# Mutating a minibinder against a DUF262 domain

A tyrosine marked the spot where a helix and a strand of a 64-residue minibinder met on the target, a DUF262 domain-containing protein from Pseudomonadota. All structures and binding outcomes here were predicted by computer, and none was measured experimentally.

Target sequence: MQSELKSLSKIFSEVIFRIPDYQRGYSWEEKHLKDFWNDIEQLPKGKSHYTGVLTLEPVTQESYQRWDDDIWIIEAKRYSPMYVVDGQQRLTTAVILLQAVLDKVSDGDQLNYTEKDDIRRKYICEVKGRGISRSYIFGYEKDNPSYEFLKQKIFGDESVNHSLYEETIYTKNLLAAKTFFQIN

Starting binder: GREELLRLARLLTTDNEEYIRKASDAAEGMSDEEKAAFYKKYVKENPPEDPDQPQMLFFVIVPN

Here is the predicted structure of the unmutated complex.
């Protein structure tokens, strides 16, 4: 894999992302969020935004064979499982912004000839069949408490009833980012 | 408002294959390290020809 320039759309082409356990959790706070938002809001007409470097590592079968919920999308649909080795803060922030945008977009809105549900399946959560099996496109390694929080509180998954999960500075930061984008 | 919401949605979901191809062509022959610095500069200095095209978020993807 060579160094490549990619849009967010191309980054999410048949890939499943997991932040590995050795990474710190989501650590951006209000200052970082304001800087990110200002860069996007003040972006001159016709210009695109260079967000940063994203370092990825393919996940071996020995690692992903334990991902019971995701095997189907990796093996049957041939999605590429990737660890996010560097750039996780910026990538997570972009995904949270997208979710906040999706929360506000109406089901009938046309977004570059793409419907809201198509965007959700590409960037957030793909489903098998009638929604019985779900694979989140972006997340954490299986037992990370940030992952359950992300699913429930950020992505709005009501199918997982975890009323008690470990509240950490990282889960508070995830919620603060979602709230920040909901308000702005 | 609604106009800003749609701009954000397009920013996050748009791809421009021609723009990326031209950037990749301009980087031909560079090492991976050179490409990362080059692409950062390229995006800042080379807007798309059509200013009405939706804006994009770019990353430079590097292997570990």
């Amino acid at each position: 894999m060579q160094s490549e320039l990619k849009s967010l759309s191309k980054i999410f082409s048949e890939v499943i992302f997991r932040i590995p356990d050795y990474q710190r959790g989501y650590s951006w706070e209000e200052k970082h969020l304001k800087d990110f938002w200002n860069d996007i809001e003040q972006l001159p007409k016709g210009k695109s935004h260079y967000t940063g470097v994203l370092t990825l590592e393919p996940v071996t079968q020995e690692s992903y064979q334990r991902w019971d919920d995701d095997i189907w999308i990796i093996e049957a649909k041939r999605y590429s499982p990737m660890y996010v080795v560097d750039g996780q803060q910026r990538l997570t922030t972009a995904v949270i912004l997208l979710q906040a945008v999706l929360d506000k977009v109406s089901d009938g809105d046309q977004l570059n000839y793409t419907e809201k549900d198509d965007i959700r399946r590409k960037y957030i959560c793909e489903v098998k069949g009638r929604g019985i099996s779900r694979s989140y496109i972006f997340g954490y390694e299986k037992d990370n408490p940030s992952y359950e929080f992300l699913k429930q509180k950020i992505f709005g998954d009501e199918s997982v009833n975890h009323s008690l999960y470990e509240e950490t500075i990282y889960t508070k930061n995830l919620l603060a980012a979602k709230t920040f984008f909901q308000i702005n | 408002g609604r106009e800003e919401l749609l701009r954000l949605a397009r920013l996050l979901t748009t791809d421009n294959e021609e723009y990326i191809r031209k950037a990749s062509d301009a980087a031909e022959g560079m090492s991976d390290e050179e490409k990362a610095a080059f692409y950062k500069k390229y995006v800042k200095e080379n807007p798309p020809e059509d200013p009405d095209q939706p804006q994009m978020l770019f990353f430079v993807i590097v292997p570990n």

That tyrosine, Tyr50, lay in a target loop touched by the binder's third helix. The binder's C-terminal strand ran between two target segments, Glu4 to Leu8 and His49 to Leu56, hydrogen bonding to the backbone of each. Its first helix lay across the target helices bearing Trp37, Ile40, Leu97 and Val101.

Each design mutated the parent sequence, meaning the best binder so far, and was compared with it.

## Design 1: L12E

L12E was worth a look, because it severely impaired predicted binding. In the binder's first helix, Leu12 had rested against target Leu8, Leu97 and Leu98. Glutamate kept a backbone hydrogen bond to target Tyr123 but lost Leu97. It also put a charge among nonpolar side chains, which probably cost it contact with water and offered little in return.

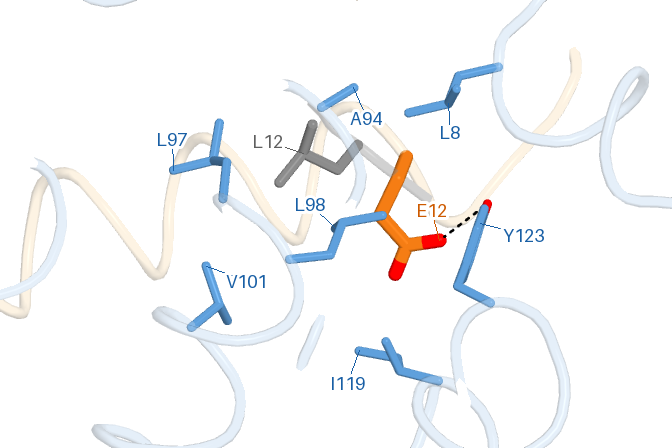
L12E near target Leu8, Leu97 and Leu98, with the old side chain gray, the new one orange and target residues blue. The close-ups each come from a single predicted structure, whose polar contacts are dashed; a bond that most other predictions lack is treated as absent in the text.

## Design 2: A23L and L57W

A23L and L57W came together, and predicted affinity worsened greatly. Leu23, in the binder's second helix, pressed on target Leu5, which alanine had only grazed. In the strand, Leu57 had contacted target Ile40 and His49 and paired with the backbone of Leu8. Tryptophan instead lay along target Leu5, Lys6 and Ser7, paired with His49 and Thr51, and the binder shifted. The large ring may not have fitted the old site, but neither mutation was tested alone.

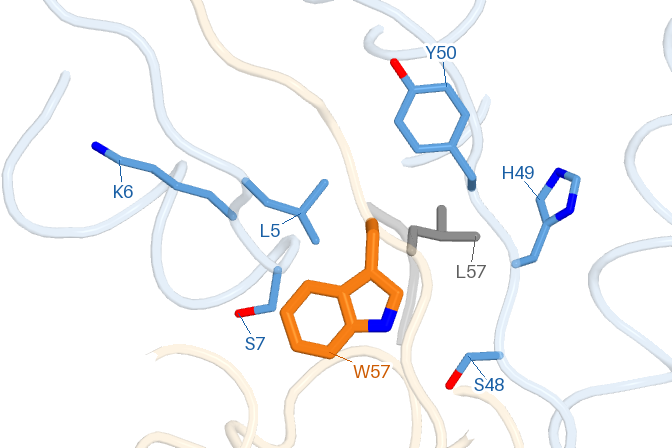
L57W near target Leu5, Lys6, Ser7 and His49, with the old binder laid onto the new pose.

## Design 3: L12V

The predicted effect of L12V on binding was unfavorable. Valine still touched target Leu8 and Leu98 but fell short of Leu97. Its shorter reach or its weaker preference for helices may have mattered, though it did less harm than the charged glutamate. The starting binder remained the parent sequence.

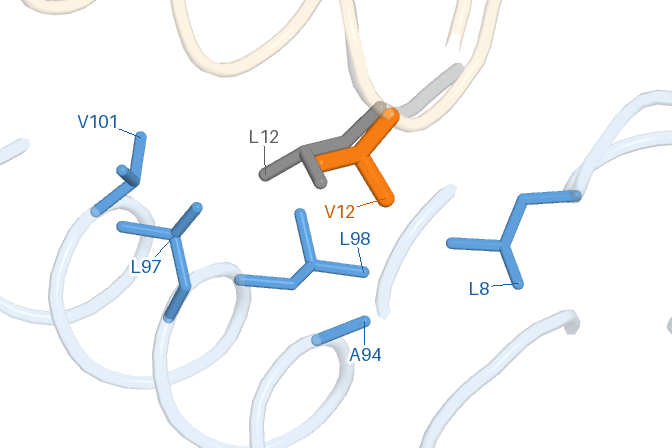
L12V among target Leu8, Leu97 and Leu98.

## Design 4: L5N

L5N deserved attention, because it improved predicted binding. Leu5 of the binder's first helix had lain against target Val101, Lys104 and Val105, whereas asparagine kept only Lys104. A small polar side chain may have suited this spot, where a target helix ended near a lysine, although the contacts alone did not explain the gain. L5N entered the parent sequence.

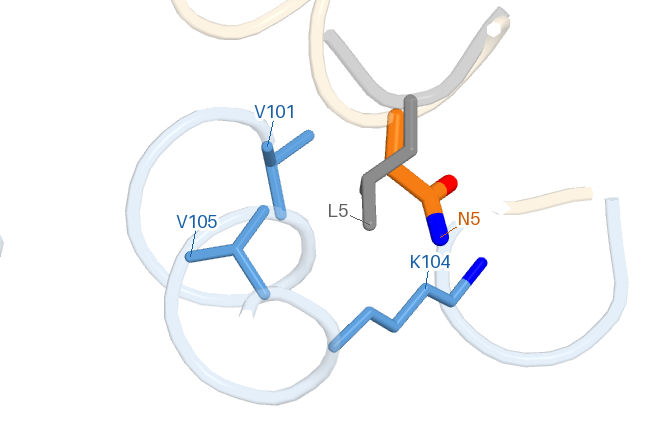
L5N beside target Val101, Lys104 and Val105.

## Design 5: A23S

Next came A23S, and predicted affinity was maintained. From the second helix, alanine and serine alike only brushed target Leu5, so the added hydroxyl apparently had little to act on.

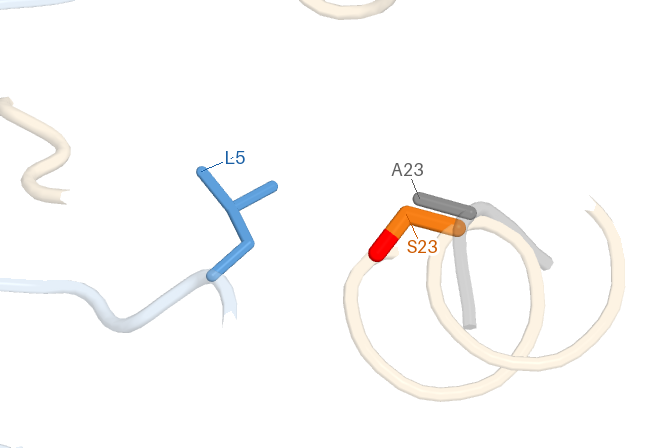
A23S near target Leu5.

## Design 6: D32N

For D32N, the computed effect on binding was negligible. In the third helix, asparagine preserved the aspartate's contacts with target Gln2 and Ser3 and added a hydrogen bond to the backbone of Met1. The binder's strand meanwhile lost backbone bonds to target Leu56, perhaps offsetting that addition.

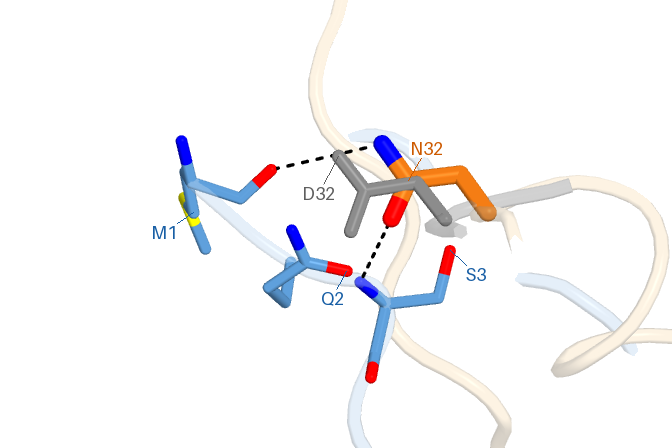
D32N beside target Met1, Gln2 and Ser3.

## Design 7: L6E and P48V

L6E and P48V merited a look, because together they improved modelled binding. In the first helix, Leu6 had touched target Asp109, while glutamate lay against Leu111 and hydrogen bonded to the backbone of Asn112. In the binder loop before the strand, Pro48 had hardly reached target Gly46. Valine settled against it and formed a backbone hydrogen bond, plausibly because it has the amide hydrogen and flexibility that proline lacks.

Binder Asn5 also gained a hydrogen bond to the backbone of target Val101, and binder Arg2 lost its salt bridge with target Asp109. Neither mutation could be credited separately, and both were carried forward.

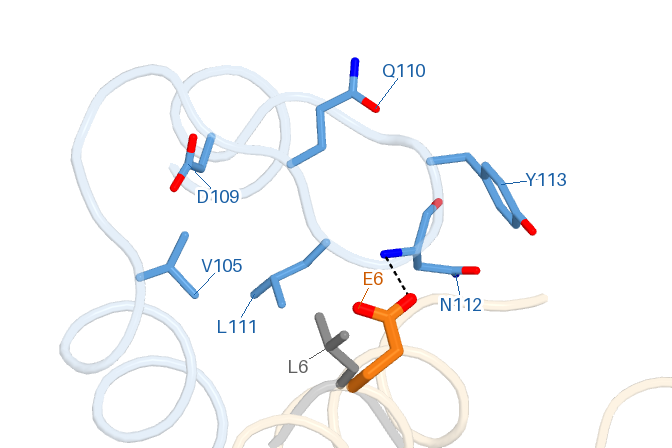
L6E beside target Asp109, Leu111 and Asn112.

## Design 8: I61Q

With I61Q, predicted affinity improved. In the strand, Ile61 had paired with the backbone of target Glu4 and nestled among Lys6, Ile11, Leu54 and Leu56. Glutamine instead touched target Val53 and paired with Leu54 and Leu56, as binder Val62 had originally done.

The strand had thus slipped by one residue. Binder Val60 now filled the isoleucine's old place, and binder Phe58 replaced Phe59 against target Ile11, Leu54 and Leu91. Neighboring side chains in a strand point in opposite directions, so this register plausibly turned the polar glutamine away from the hydrophobic surface while keeping that surface covered. I61Q joined the parent sequence.

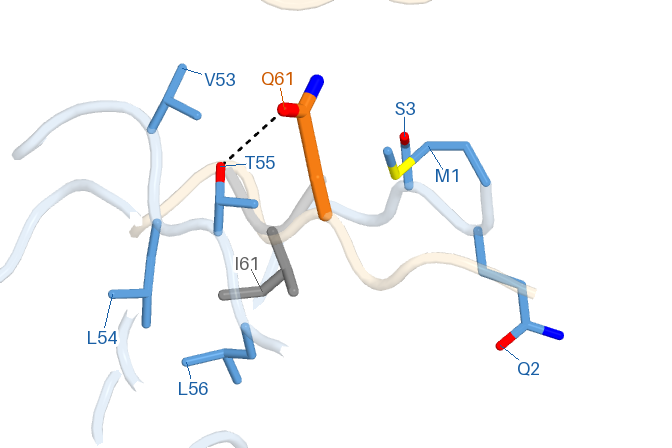
I61Q near target Val53, Leu54 and Leu56.

## Design 9: Q61N

The predicted effect of Q61N on binding was neutral. Asparagine retained the backbone pairing with target Leu54 and Leu56, and traded Val53 for contacts with Met1 and Thr55 and a hydrogen bond to Ser3. Either amide seemed to suit this position, and the parent sequence kept glutamine.

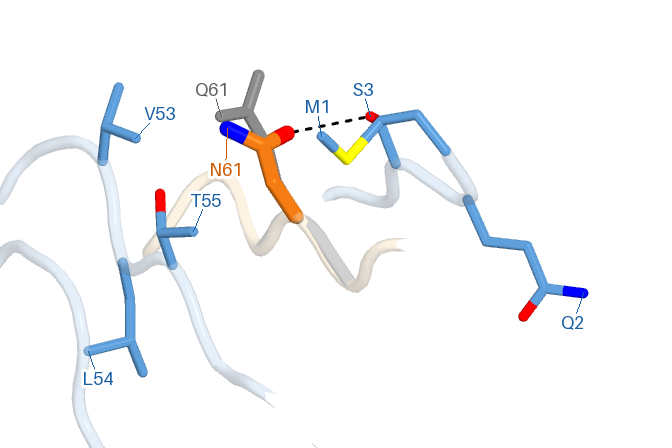
Q61N near target Met1, Ser3, Val53 and Thr55.

## Design 10: L12I

L12I was instructive, because it hardly moved predicted binding. Isoleucine held on to target Leu97 and Leu98 while giving up Leu8. The patch apparently accepted a differently branched hydrocarbon from the first helix.

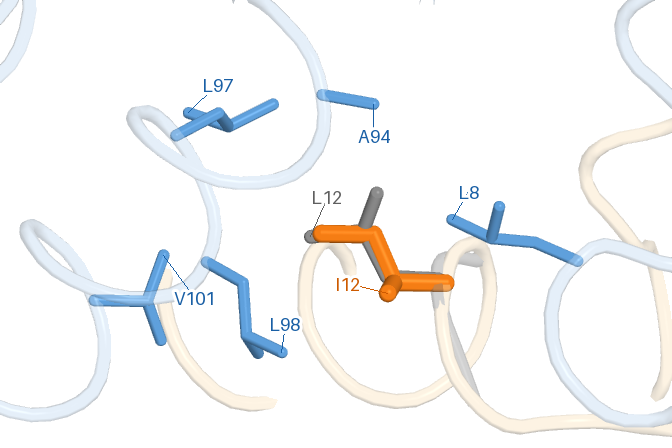
L12I among target Leu8, Leu97 and Leu98.

## Design 11: I20M

I20M followed, and computed affinity held steady. Both side chains reached from the second helix to target Leu5 and Lys6, suggesting that the longer, more flexible methionine did much the same job.

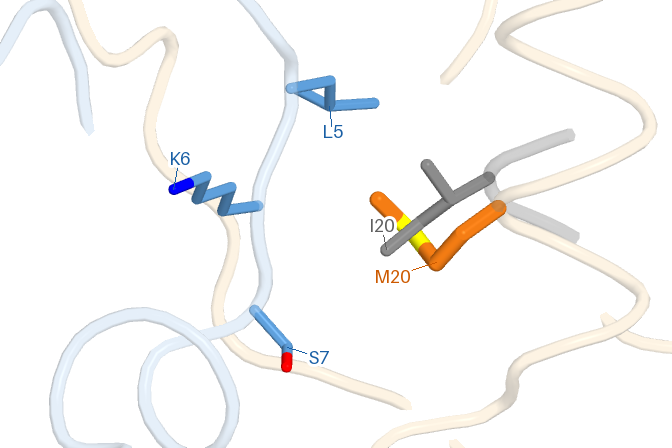
I20M beside target Leu5, Lys6 and Ser7.

## Design 12: L12V

On the updated parent sequence, the predicted effect of L12V was essentially null. Valine again kept target Leu8 and Leu98 and lost Leu97, so that loss alone could not explain the penalty in Design 3. The intervening mutations may have made the binder less dependent on this position. A substitution's result need not transfer from one background to another.

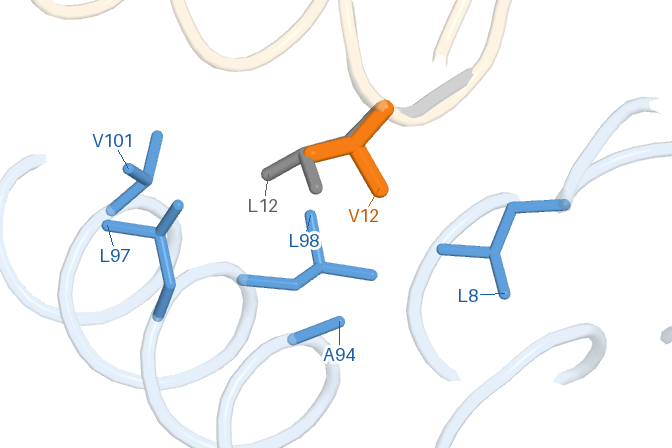
L12V near target Leu8, Ala94, Leu97 and Leu98.

## Design 13: A9E

A9E was worth examining, because it left modelled binding about the same. Ala9, in the first helix, had touched target Leu111. Glutamate reached target Ile119 but came close to the like charge of Glu115, and binder Glu6 lost its hold on target Leu111 and Asn112. The gains and losses may have cancelled.

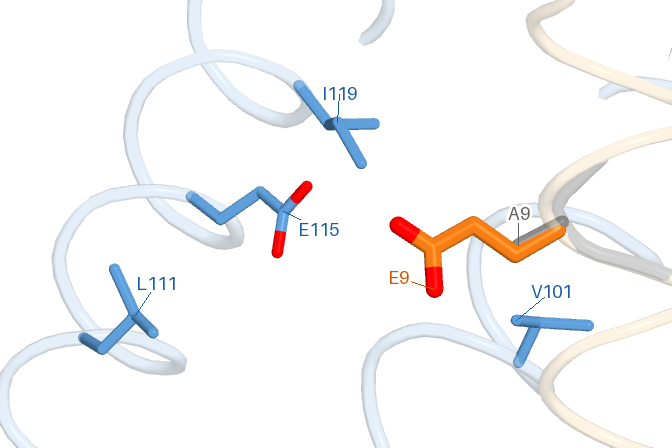
A9E near target Leu111, Glu115 and Ile119.

## Design 14: P54L

After P54L, predicted affinity stayed level. Pro54, in the loop before the strand, had only skimmed target Lys47 and Ser48. Leucine leaned on target Gly46 and Lys47, but binder Val48 lost its packing against that glycine, so contact seemed mainly to be redistributed.

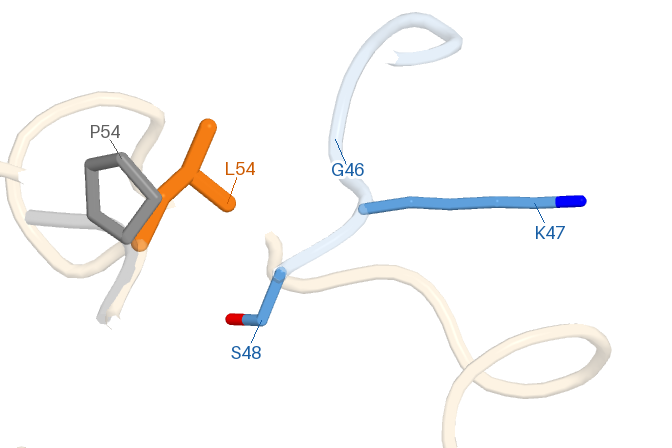
P54L beside target Gly46, Lys47 and Ser48.

## Design 15: K40L

The computed effect of K40L on binding was neutral. Lysine and leucine both reached from the third helix to target Tyr50. This contact probably relied on the hydrocarbon portion of lysine, which leucine could replace, more than on its charge.

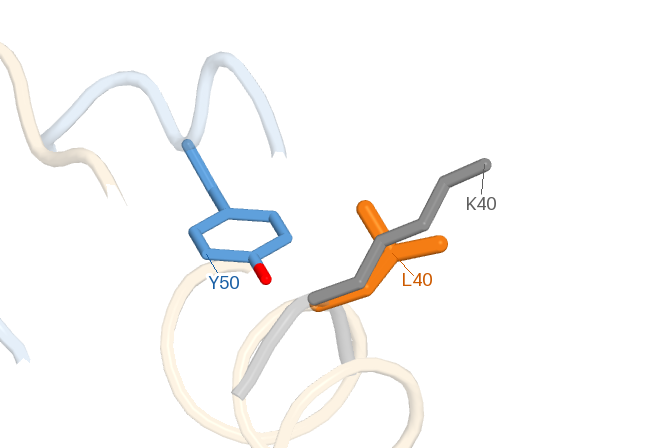
K40L beside target Tyr50.

## Design 16: T14I

T14I deserved a look, because it scarcely altered predicted binding. Thr14, in the loop after the first helix, had hydrogen bonded to target Asn112. Isoleucine, which has no hydroxyl, lost that bond and only grazed target Ser7 and Ser9. Binder Glu6 and Thr13 also lost their bonds to Asn112, suggesting that this polar network was dispensable.

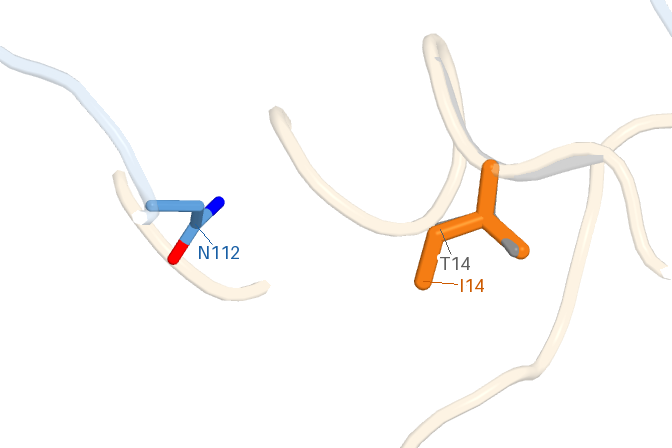
T14I near target Asn112.

## Design 17: A36V

With A36V, predicted affinity was maintained. Ala36, in the third helix, had sat at the fringe of target Tyr50 and Val53. The larger valine closed the gap to Val53, but the added contact was apparently too minor to matter.

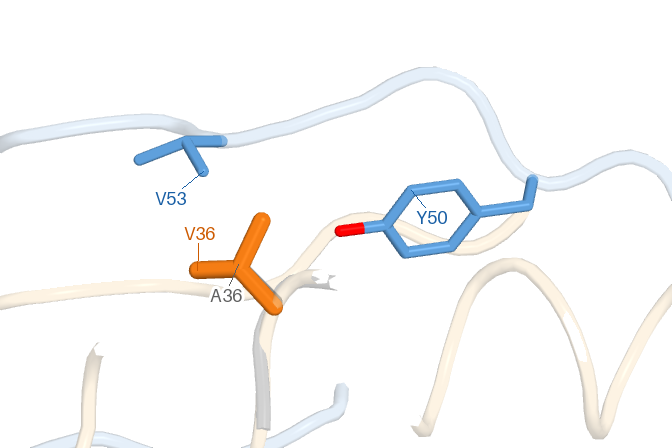
A36V near target Tyr50 and Val53.

## Design 18: L11I

For L11I, the modelled effect on binding was negligible. Leu11, in the first helix, had spanned target Ile40 and Leu43, and isoleucine kept only Leu43. A new hydrogen bond from binder Arg7 to the backbone of target Glu41 may have compensated.

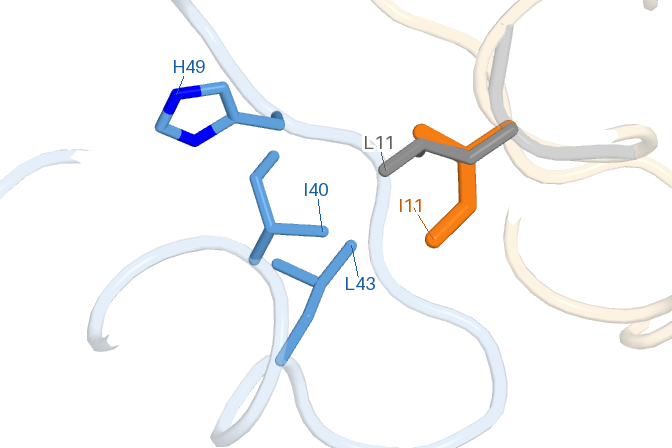
L11I near target Ile40, Leu43 and His49.

## What the target wants from a binder

The best binder overall was Design 8, which carried L5N, L6E, P48V and I61Q. It was predicted to bind far better than the starting binder, and its interface was modelled with confidence.

Final binder: GREENERLARLLTTDNEEYIRKASDAAEGMSDEEKAAFYKKYVKENPVEDPDQPQMLFFVQVPN

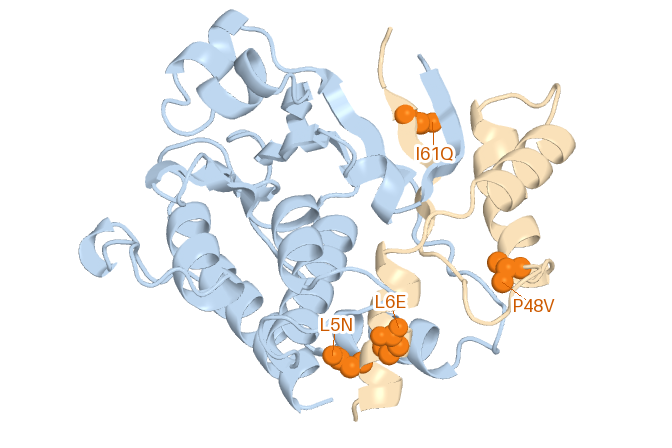
The whole final complex, with the target pale blue, the binder pale orange and the side chains that differ from the start as orange spheres.

The predictions favored a strand paired with the target's backbone along both edges. Large and small hydrophobic side chains, binder Phe58 and Val60, covered the target surface formed by Ile11, Leu54, Leu56 and Leu91. Binder position 61 did best with a polar amide, either glutamine or asparagine.

In the first helix, binder Leu8, Leu11 and Leu12 supplied a nonpolar face for target Trp37, Ile40, Leu97 and Leu98. Leucine was the safest choice at position 12: isoleucine and valine matched it in the improved binder, but valine fell behind in the starting one. The predictions also preferred asparagine at binder position 5, and glutamate at 6 together with valine at 48, a pair that engaged two target loops.

Supporting contacts were more forgiving. Binder position 20 accepted isoleucine or methionine against target Leu5, and position 40 accepted lysine or leucine against target Tyr50. Extra hydrophobic bulk at binder positions 36 and 54 brought no predicted benefit. The changes the predictions most strongly disfavored were a negative charge at position 12 and the combination of A23L with L57W.